# A minibinder for rod shape-determining protein

The target was rod shape-determining protein.

Target sequence: MLGKKKKIHRKKGVNVNGTFIPTSVVRHSSPGHEMNTMSERLYIGIDLGTYQSTVMSSEGVMTTIETVVGKPKDPVARNFLGRDVVFGEDAIKHRLACNLFRPLEHGVAQDDEENLSAAKAFVTHLIENCDPEEYDEVLGVICSPSHISFTDKTNLVSILRGLVNGIMVVSEPFAVAFGLDQIAGSIVVDIGAGTTDIARIYGTFPTDDDQVTIEEAGDWLDHRLMNLINKKYAGAQLTQSMVRRWKEEGSYVGDDSHEFMVDLSVDGKKQNVDIGDLVRLACNELVPHIVEGVKNIVAGADPEYQSVLRNNIILAGGGSLIGGLAERVAQHLADIGDVTVWCAEDPVVRVADGALKLAGAMPDEMYTSIE

Starting binder sequence: MFSFDDDDDDDFFYLSDSQQQFLINLFIFIIRQRRRSGRRSSSIRSFAPSILRHMRRAGFSPELIERFRRELR

Backbone model:
């Protein structure tokens, strides 16, 4: 008997016009929740990403929000928006009326008060989707990208004051491996928007020597595709948002081209064009960078464990959804021996899910109190 | 008469042997670090009974719970 499976009761809010509407907003008129025992404790798992952040709760909330804050450009824009600040898709939707901030892109520096204020607003907004004020105690496991410094992590803990009662900070690749039950020997390749993080996991938390971060990731890929389209179609009118959407819809790797038709504006005139080969070429350029990172992580490991690690390489993050990626990475690793590469199911939420599982498994004494 | 399989078990999650092993090693490490940081405290000793209770409620294997108890004795 290996253990009894636990079922997490999950509830979802409603996403309206790019704004998540928490249950507390849509259900009011019965003000007295009983004081007794019904809502004593909330566990949350938090993935704070440079471009996307996810929160998951023990009550079934699962929300992914683009890590962007929008502030009105002027008082006329403020009246148009009806708000002093907008977040995520709502900020992107109204980008012409806003100044946009990506508060986690370069870390949470203590000498940049505007960026720190934006980070605090974003994290508050993210966690408020879980209705933390409805609970007596909120305990959280938080993951941030490995490139965020120790000082930045201290700032993130200070931001959480008043939102949660206790916290643990863990590495993203460890949270993925823990949630997937793969901590007895694995390499996690988390292909995010801003970075690709590669870590070896063997029975404990990875150290700095166990992991590497590379900048070739979703954002880098968007720029590569944009460059290829501009080269083929002189006068193309592109935004990164357009290209990101096309990449997310049609990304794949390999030697064979597939058709992918899009509407492209060239010198103000709309054309329906096939960018499938350009998508393929751009996505193929990512593979050597991932392969080199994995090879470095394997080569740096104890020789007796290298075979175990290379035979459990796990792709996670949004970039793992690139069609055929696991097979192509495995092909390009064949010169180091037998390899096994596989994709985590639901890869975008694996960090937050692993963090939530850790949160539920921790006794209260293991949390750092924040209050 | 047919009975419907109504599996209304409200278990929150389960932990594999590997996950339990990691967690117990983590708990032992943290408790030992707190003891070594130079503060003699009776609250540190009372720490372990609370964690043992948590491990039993979370369904950790008896063998791992006994290992935890012995390592912190």
């Amino acid at each position: 008997m290996l253990g009894k499976k636990k079922k997490i009761h999950r509830k979802k809010g409603v996403n309206v016009n790019g704004t998540f509407i928490p249950t507390s907003v849509v259900r009011h008129s019965s003000p007295g929740h009983e004081m007794n025992t019904m809502s004593e404790r909330l566990y949350i798992g938090i993935d704070l990403g440079t471009y996307q952040s996810t929160v998951m709760s023990s009550e079934g909330v699962m929300t992914t929000i683009e890590t962007v804050v929008g502030k009105p450009k002027d008082p006329v824009a403020r009246n148009f928006l009806g708000r002093d600040v907008v977040f995520g898709e709502d900020a992107i939707k109204h980008r012409l009326a806003c100044n946009l901030f990506r508060p986690l892109e370069h870390g949470v520096a203590q000498d940049d008060e505007e960026n720190l204020s934006a980070a605090k607003a974003f994290v508050t907004h993210l966690i408020e989707n879980c209705d933390p004020e409805e609970y007596d105690e909120v305990l959280g496991v938080i993951c941030s990208p490995s490139h965020i410094s120790f000082t930045d992590k201290t700032n993130l803990v200070s931001i959480l004051r008043g939102l949660v009662n206790g916290i643990m900070v863990v590495s993203e690749p460890f949270a993925v491996a823990f949630g997937l039950d793969q901590i007895a020997g694995s390499i996690v390749v988390d292909i995010g928007a801003g970075t690709t993080d590669i870590a070896r996991i063997y029975g404990t938390f990875p150290t700095d020597d166990d992991q590497v971060t590379i900048e070739e990731a979703g954002d880098w890929l968007d720029h590569r595709l944009m460059n290829l389209i501009n080269k083929k179609y002189a006068g193309a009118q592109l935004t990164q948002s357009m290209v990101r959407r096309w990449k997310e819809e049609g990304s794949y790797v390999g030697d064979d081209s597939h058709e992918f038709m899009v509407d492209l504006s060239v010198d103000g005139k709309k054309q329906n064009v096939d960018i499938g080969d350009l998508v393929r070429l751009a996505c193929n350029e990512l593979v050597p960078h991932i392969v080199e990172g994995v090879k470095n992580i394997v080569a740096g490991a104890d020789p007796e464990y290298q075979s175990v690690l290379r035979n459990n390489i796990i792709l996670a993050g949004g970039g793992s959804l690139i069609g055929g990626l696991a097979e192509r990475v495995a092909q390009h690793l064949a010169d180091i021996g037998d390899v096994t590469v596989w994709c985590a199911e639901d890869p975008v939420v694996r960090v937050a899910d692993g963090a939530l599982k850790l949160a539920g498994a921790m006794p209260d004494e293991m949390y750092t109190s924040i209050e | 008469m047919f009975s419907f399989d109504d599996d209304d078990d409200d278990d929150f999650f389960y932990l594999s042997d590997s996950q339990q092993q990691f967690l117990i090693n983590l708990f032992i490490f943290i408790i030992r670090q707190r003891r070594r940081s130079g503060r003699r405290s009776s609250s540190i000793r009372s720490f372990a009974p609370s964690i043992l209770r948590h491990m039993r409620r979370a369904g950790f294997s008896p063998e791992l719970i006994e290992r935890f108890r012995r390592e912190l004795r």

All structures and outcomes described here were computed, and none rests on a binding measurement.

Round 1. The starting binder received p.Phe22Met/p.Phe27Val/p.Arg34Lys/p.His54Val. In helix 2, Phe22 had nestled among target Phe174, Phe178, Ile183, Thr204 and Phe205, Phe27 had met Pro363 and Met366, and Arg34 had grazed Glu365. His54, in helix 3, had hydrogen-bonded to the target's Ala361 backbone. By the model, the variant was far less likely to bind, so the starting design remained the parent. No reliable pose emerged; removing several rings may have left the hydrophobic core underfilled.

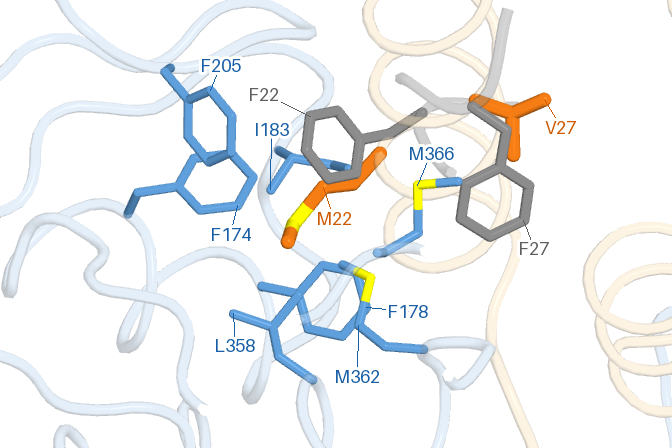
Binder p.Phe22Met/p.Phe27Val overlaid on the parent pose near target Phe174, Phe178, Phe205 and Met366, with old side chains gray, new ones orange and target residues blue. Here and below, any dashes link polar atoms that lie close in one sampled model; the text counts only contacts that most of the models share.

Round 2. In p.Gln19His/p.Phe22Tyr/p.Phe47Tyr, Phe22 changed alongside Gln19 of helix 2, which had hydrogen-bonded to the target's Phe178 backbone and touched Asp181, and Phe47 of helix 3, which had rested on target Glu365. The modelled interface deteriorated sharply, and the parent stayed. The binder could not be placed with confidence. Burying a hydroxyl at position 22 may have been costly, although the substitutions were not separated.

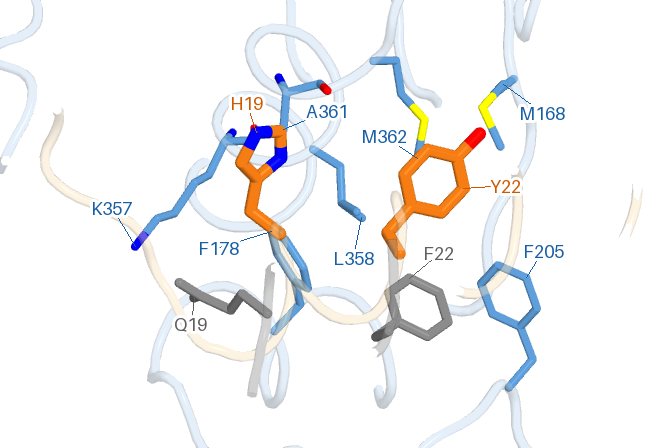
Binder p.Phe22Tyr/p.Gln19His overlaid on the parent pose near target Met168, Phe178 and Phe205.

Round 3. Next came p.Phe2Val/p.Phe12Arg/p.Leu26Phe. Phe2 had no lasting target contact, Phe12 in helix 1 had only brushed target Lys7, and Leu26 in helix 2 had lain against target Phe205 and Met362. The modelled interface improved, and this variant became the parent. In a shifted pose, Arg12 and Phe13 met target Leu356, the Tyr14 backbone hydrogen-bonded to Lys357, and Phe26 extended its reach to Met366. Fuller hydrophobic packing and a better seated first helix could each have contributed.

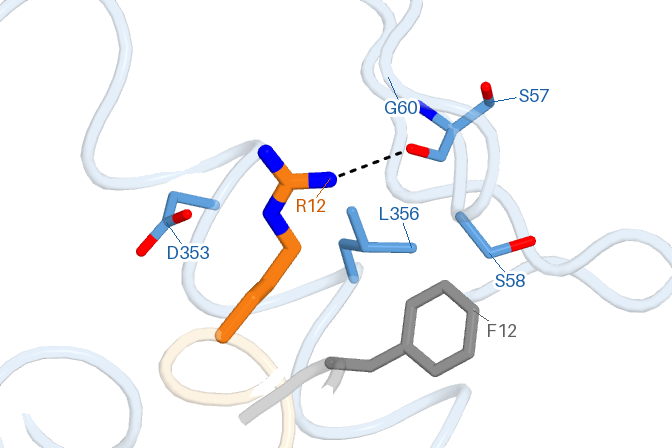
Binder p.Phe12Arg near target Ser58, Asp353 and Leu356, with the old binder overlaid on the new pose.

Round 4. The substitutions p.Arg12Gln/p.Leu23Arg/p.Phe47Tyr altered the residues touching target Leu356 and Glu365, along with Leu23 of helix 2, which had sat against target Phe178, Ala361 and Met362. Binding became much less likely, by the model, and the parent was kept. There was no dependable pose. A charge forced into the nonpolar surroundings of position 23 was a plausible cause.

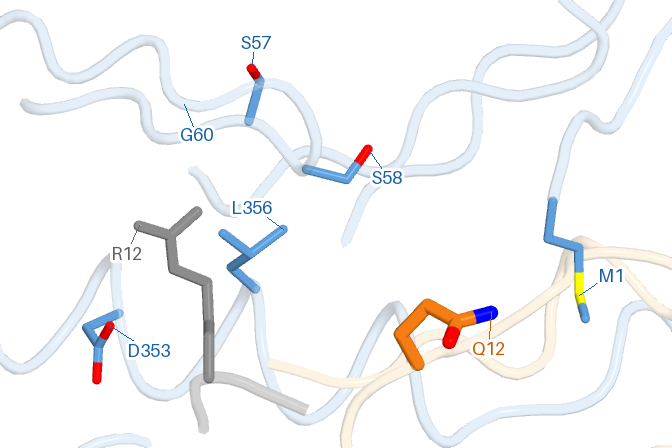
Binder p.Arg12Gln overlaid on the parent pose near target Ser58, Asp353 and Leu356.

Round 5. With p.Ser3Asp/p.Arg12Leu/p.Arg34Leu, Arg12 was replaced where it had met target Leu356; the other two residues had no steady contact. The parent survived, as the modelled interface deteriorated greatly. The binder moved, bringing Leu12 to target Ser58, Leu34 to Thr23 and Phe26 to Met168, while Phe13 left Ser58 and Tyr14 lost its hydrogen bond. The new contacts apparently could not compensate, perhaps because arginine's length and charge suited position 12 better.

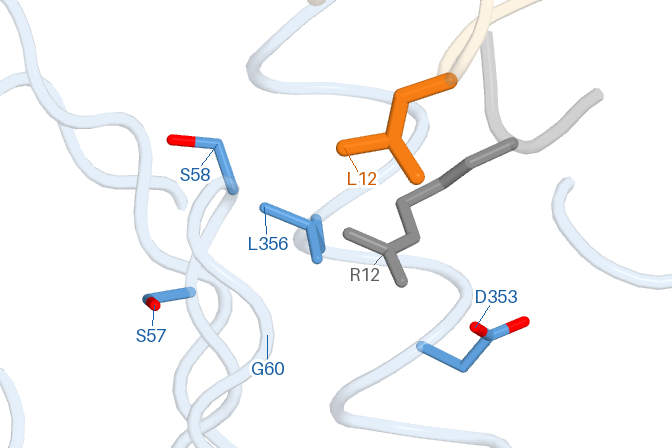
Binder p.Arg12Leu near target Ser58, Asp353 and Leu356.

Round 6. This round tested p.Asp11Pro/p.Phe13Leu/p.Phe47Tyr. In helix 1, Asp11 had skimmed target Lys357 and Phe13 had covered Ser58, Leu356 and Gly360; Phe47 had lain on Glu365. The variant was less likely to bind, by the model, and was set aside. Pro11 made no lasting contact, Leu13 scarcely reached target Ala361, and Tyr47 stayed on Glu365. As the pose shifted, Phe26 gained target Met168 but Leu23 left Met362. Proline, lacking a backbone amide hydrogen, may have disturbed the first helix.

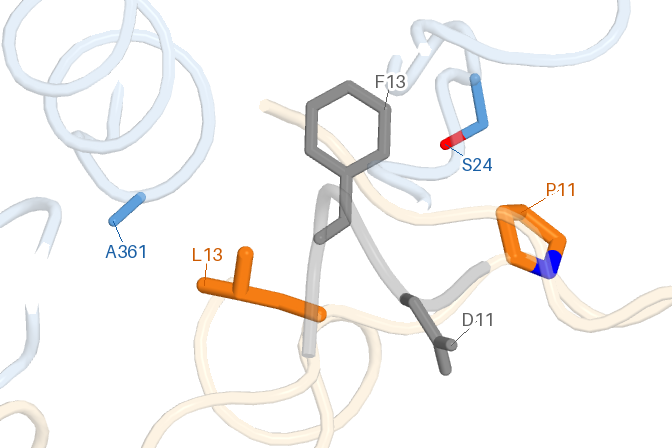
Binder p.Phe13Leu/p.Asp11Pro with target Ser24 and Ala361, the old binder overlaid on the new pose.

Round 7. The set p.Ser3Asp/p.Arg12Leu/p.Gln19Glu/p.Arg34Lys changed Arg12 at target Leu356, Gln19 at target Phe178 and Asp181, and two residues without steady contacts. A severe deterioration of the modelled interface left the parent in place. No trustworthy pose was found. Glutamate cannot ordinarily donate a hydrogen bond to a backbone carbonyl and might have repelled Asp181, but the first two substitutions had already fared badly in round 5.

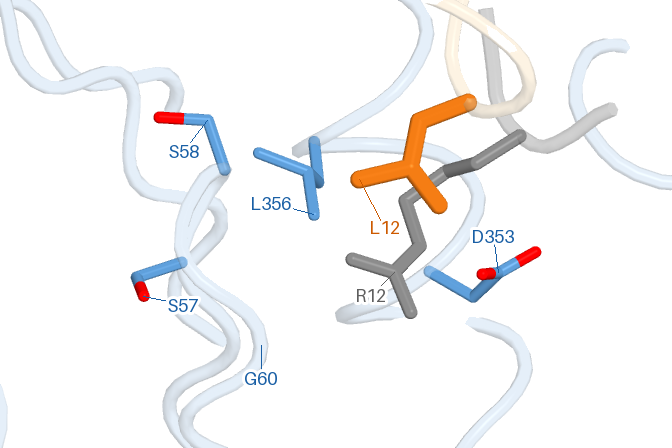
Binder p.Arg12Leu overlaid on the parent pose near target Ser58, Asp353 and Leu356.

Round 8. In p.Gln19Lys/p.Gln33Glu/p.Ala58Arg, only Gln19 had engaged the target, at Phe178 and Asp181. By the model, this variant was more likely to bind, and it became the parent. Lys19 preserved those contacts, including the backbone hydrogen bond, and Arg58 in helix 3 hydrogen-bonded to the target's Gly360 backbone; Glu33 stayed clear. With the pose shift, Arg12 gained target Lys357, Ser18 hydrogen-bonded to Asp181 and Phe26 reached Met168, while Tyr14 and Leu15 lost contacts. A positive charge beside Asp181 and the new arginine bond may both have helped.

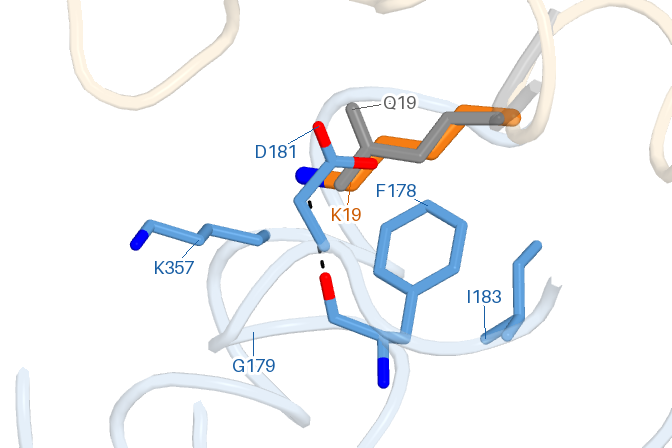
Binder p.Gln19Lys near target Phe178, Asp181 and Ile183.

Round 9. The parent then received p.Ile30Gln/p.Ser37Gln/p.Ser42Ala/p.Ala48Ile. Ile30 in helix 2 had leaned on target Met366, and the rest had lain outside the interface. The modelled interface improved, and all four substitutions were carried forward. The pose moved, yet Gln30 still touched Met366 and the others remained uninvolved. These contacts did not explain the gain, though glutamine and alanine favor helices more than serine does.

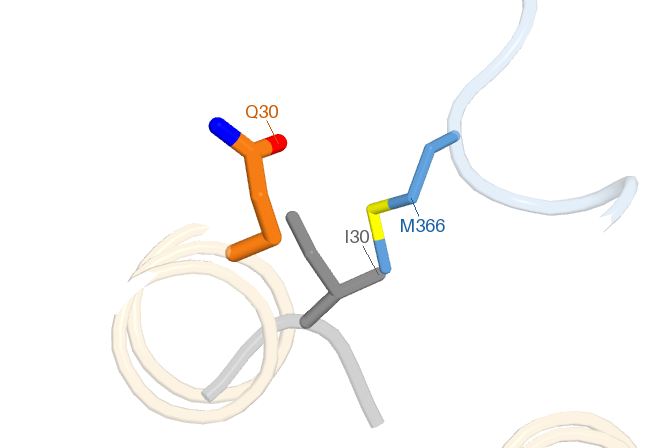
Binder p.Ile30Gln beside target Met366.

Round 10. Of the residues changed by p.Asp5Glu/p.Tyr14Trp/p.Phe47Ser, only Phe47 had held a steady contact, with target Glu365. The modelled interface was essentially unchanged, and the parent was retained. Ser47 still touched Glu365, joined by binder Ile51 after a pose shift. An aromatic ring seemed unnecessary against this charged residue.

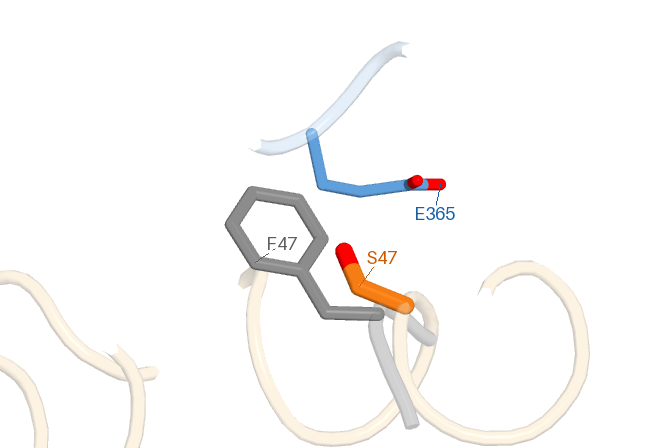
Binder p.Phe47Ser beside target Glu365, with the old binder overlaid on the new pose.

Round 11. The combination p.Asp10Asn/p.Lys19Tyr/p.Ser61Arg replaced Lys19, which had engaged target Phe178 and Asp181, and two residues away from the interface. The result was far less likely to bind, by the model, and was discarded. Its placement was uncertain. A rigid, neutral ring probably could not reproduce the slender donor that glutamine or lysine had offered at position 19.

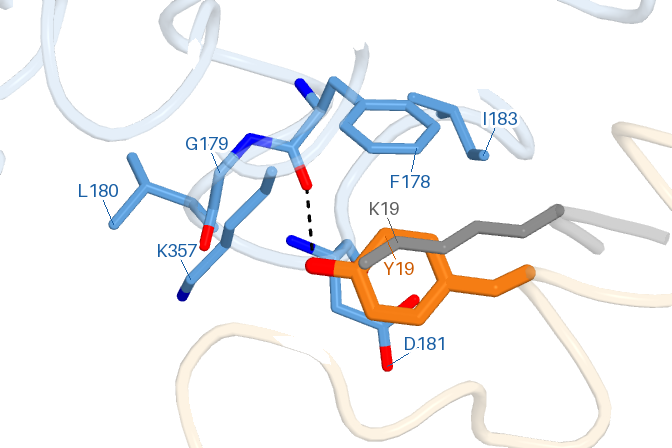
Binder p.Lys19Tyr near target Phe178, Asp181 and Ile183.

Round 12. In p.Met1Gln/p.Asp7Asn/p.Phe22His/p.His54Gln, the first two residues had no lasting contact. Phe22 had filled the target's aromatic pocket, and His54 had hydrogen-bonded to the target's Ala361 backbone while lying on Met362 and Pro363. The modelled interface deteriorated drastically, so the parent stood. No reliable pose remained. As with methionine and tyrosine, histidine may have matched the pocket less well than phenylalanine, although His54 was lost too.

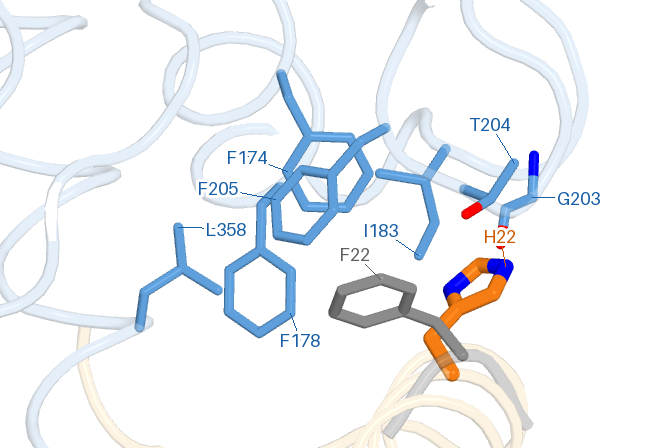
Binder p.Phe22His overlaid on the parent pose near target Phe174, Phe178, Ile183 and Phe205.

Round 13. The substitutions p.Phe4Leu/p.Asp5Val/p.Leu23Ile/p.His54Leu affected two free loop residues, Leu23 on target Ala361 and Met362, and His54 on target Ala361 to Pro363. By the model, binding was much less likely, and the parent was kept. Leu4 and Val5 only grazed the target, Ile23 retained just Ala361, and Leu54 kept the packing without the hydrogen bond. In the shifted pose, Phe26 left target Met168, and Arg34 lost a hydrogen bond that the parent had made to the Glu365 backbone. Both the missing bonds and isoleucine's branching could have mattered.

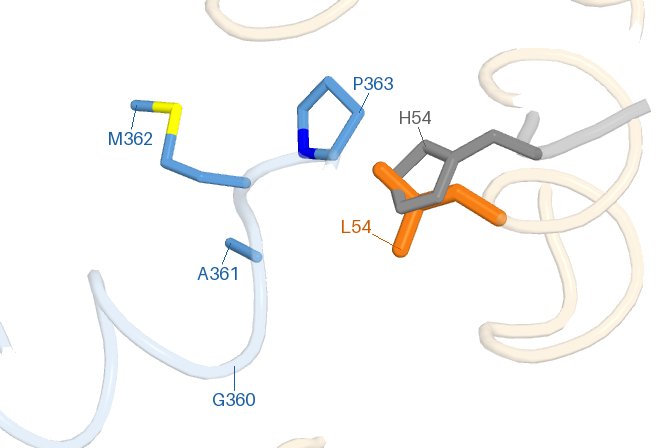
Binder p.His54Leu near target Ala361, Met362 and Pro363.

Round 14. With p.Asp9Gln/p.Leu23Ile/p.His54Tyr, the same two interface residues changed, along with Asp9, which had no steady contact. The modelled interface deteriorated steeply, and the variant was dropped. Tyr54 preserved histidine's packing and hydrogen bond, but Ile23 held only target Met362. Leu15 gained target Ala361, while Phe26 and Arg34 suffered the same losses as in round 13. This cast suspicion on the shared Ile23, whose branch near the backbone might have unseated helix 2, without clearing either replacement for His54.

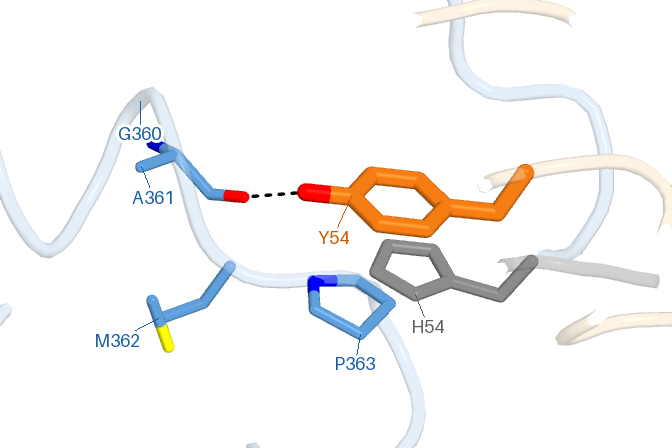
Binder p.His54Tyr near target Ala361, Met362 and Pro363.

Round 15. In p.Val2Thr/p.Asp7Ser/p.Phe13Ala/p.Phe47Ala, Phe13 had covered target Leu356, Lys357 and Gly360, Phe47 had touched Glu365, and the others had been free. The variant was about as likely to bind, by the model, and the parent stayed. Ala13 lost contact and Arg12 left target Lys357, while Ala47 and Ile51 touched Glu365 in a shifted pose. Both rings appeared dispensable here, suggesting that the decline in round 6 owed more to Pro11 or Tyr47 than to losing Phe13.

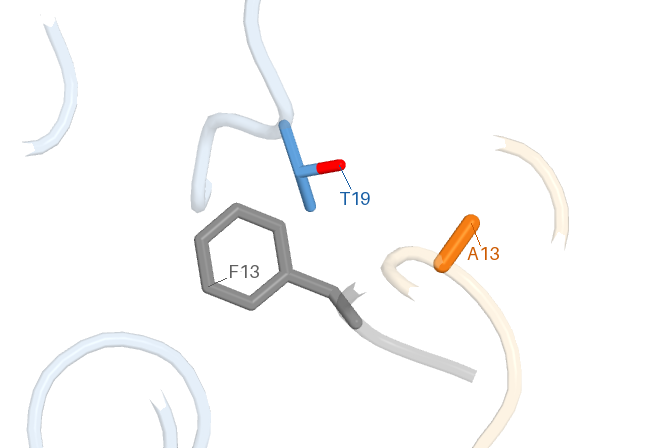
Binder p.Phe13Ala with target Thr19, the old binder overlaid on the new pose.

The best design was that of round 9, which combined the substitutions of rounds 3, 8 and 9. It had a confidently predicted interface and was far more likely to bind, by the model, than the starting design.

Final binder sequence: MVSFDDDDDDDRFYLSDSKQQFLINFFIFQIRERRRQGRRSASIRSFIPSILRHMRRRGFSPELIERFRRELR

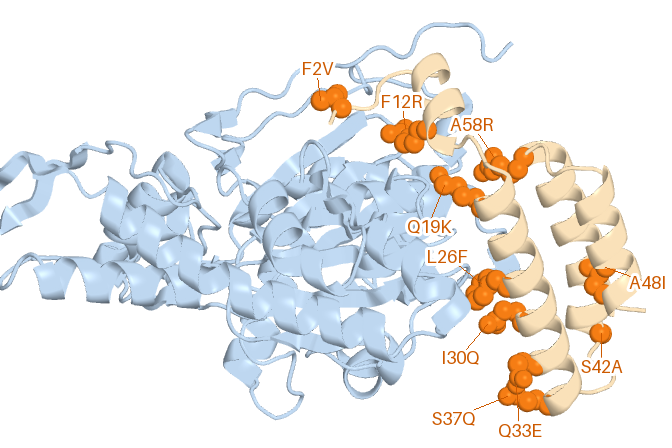
The final complex, with the target pale blue, the binder pale orange and side chains that differ from the start as orange spheres.

The predictions favored a hydrophobic core on the binder's second helix: Phe22 among target Phe174, Phe178, Ile183 and Phe205, Leu23 against Ala361 and Met362, Phe26 spanning Met168, Phe205, Met362 and Met366, and Phe27 on Pro363 and Met366. Around it they favored hydrogen-bond donors directed at the target's backbone, with Arg12 at Ser58, Lys19 at Phe178 beside acidic Asp181, Arg34 at Glu365, His54 at Ala361 and Arg58 at Gly360. Binder Ser16 and Ser50 added hydrogen bonds to target Asp181 and Glu365.

Position 30 accepted glutamine, and positions 13 and 47 tolerated small side chains. The predictions disfavored variants that replaced Arg12, Phe22 or His54, put arginine or isoleucine at 23, placed an acid or ring at 19, or carried tyrosine at 47. Because substitutions always came in groups, each of these preferences remained an inference.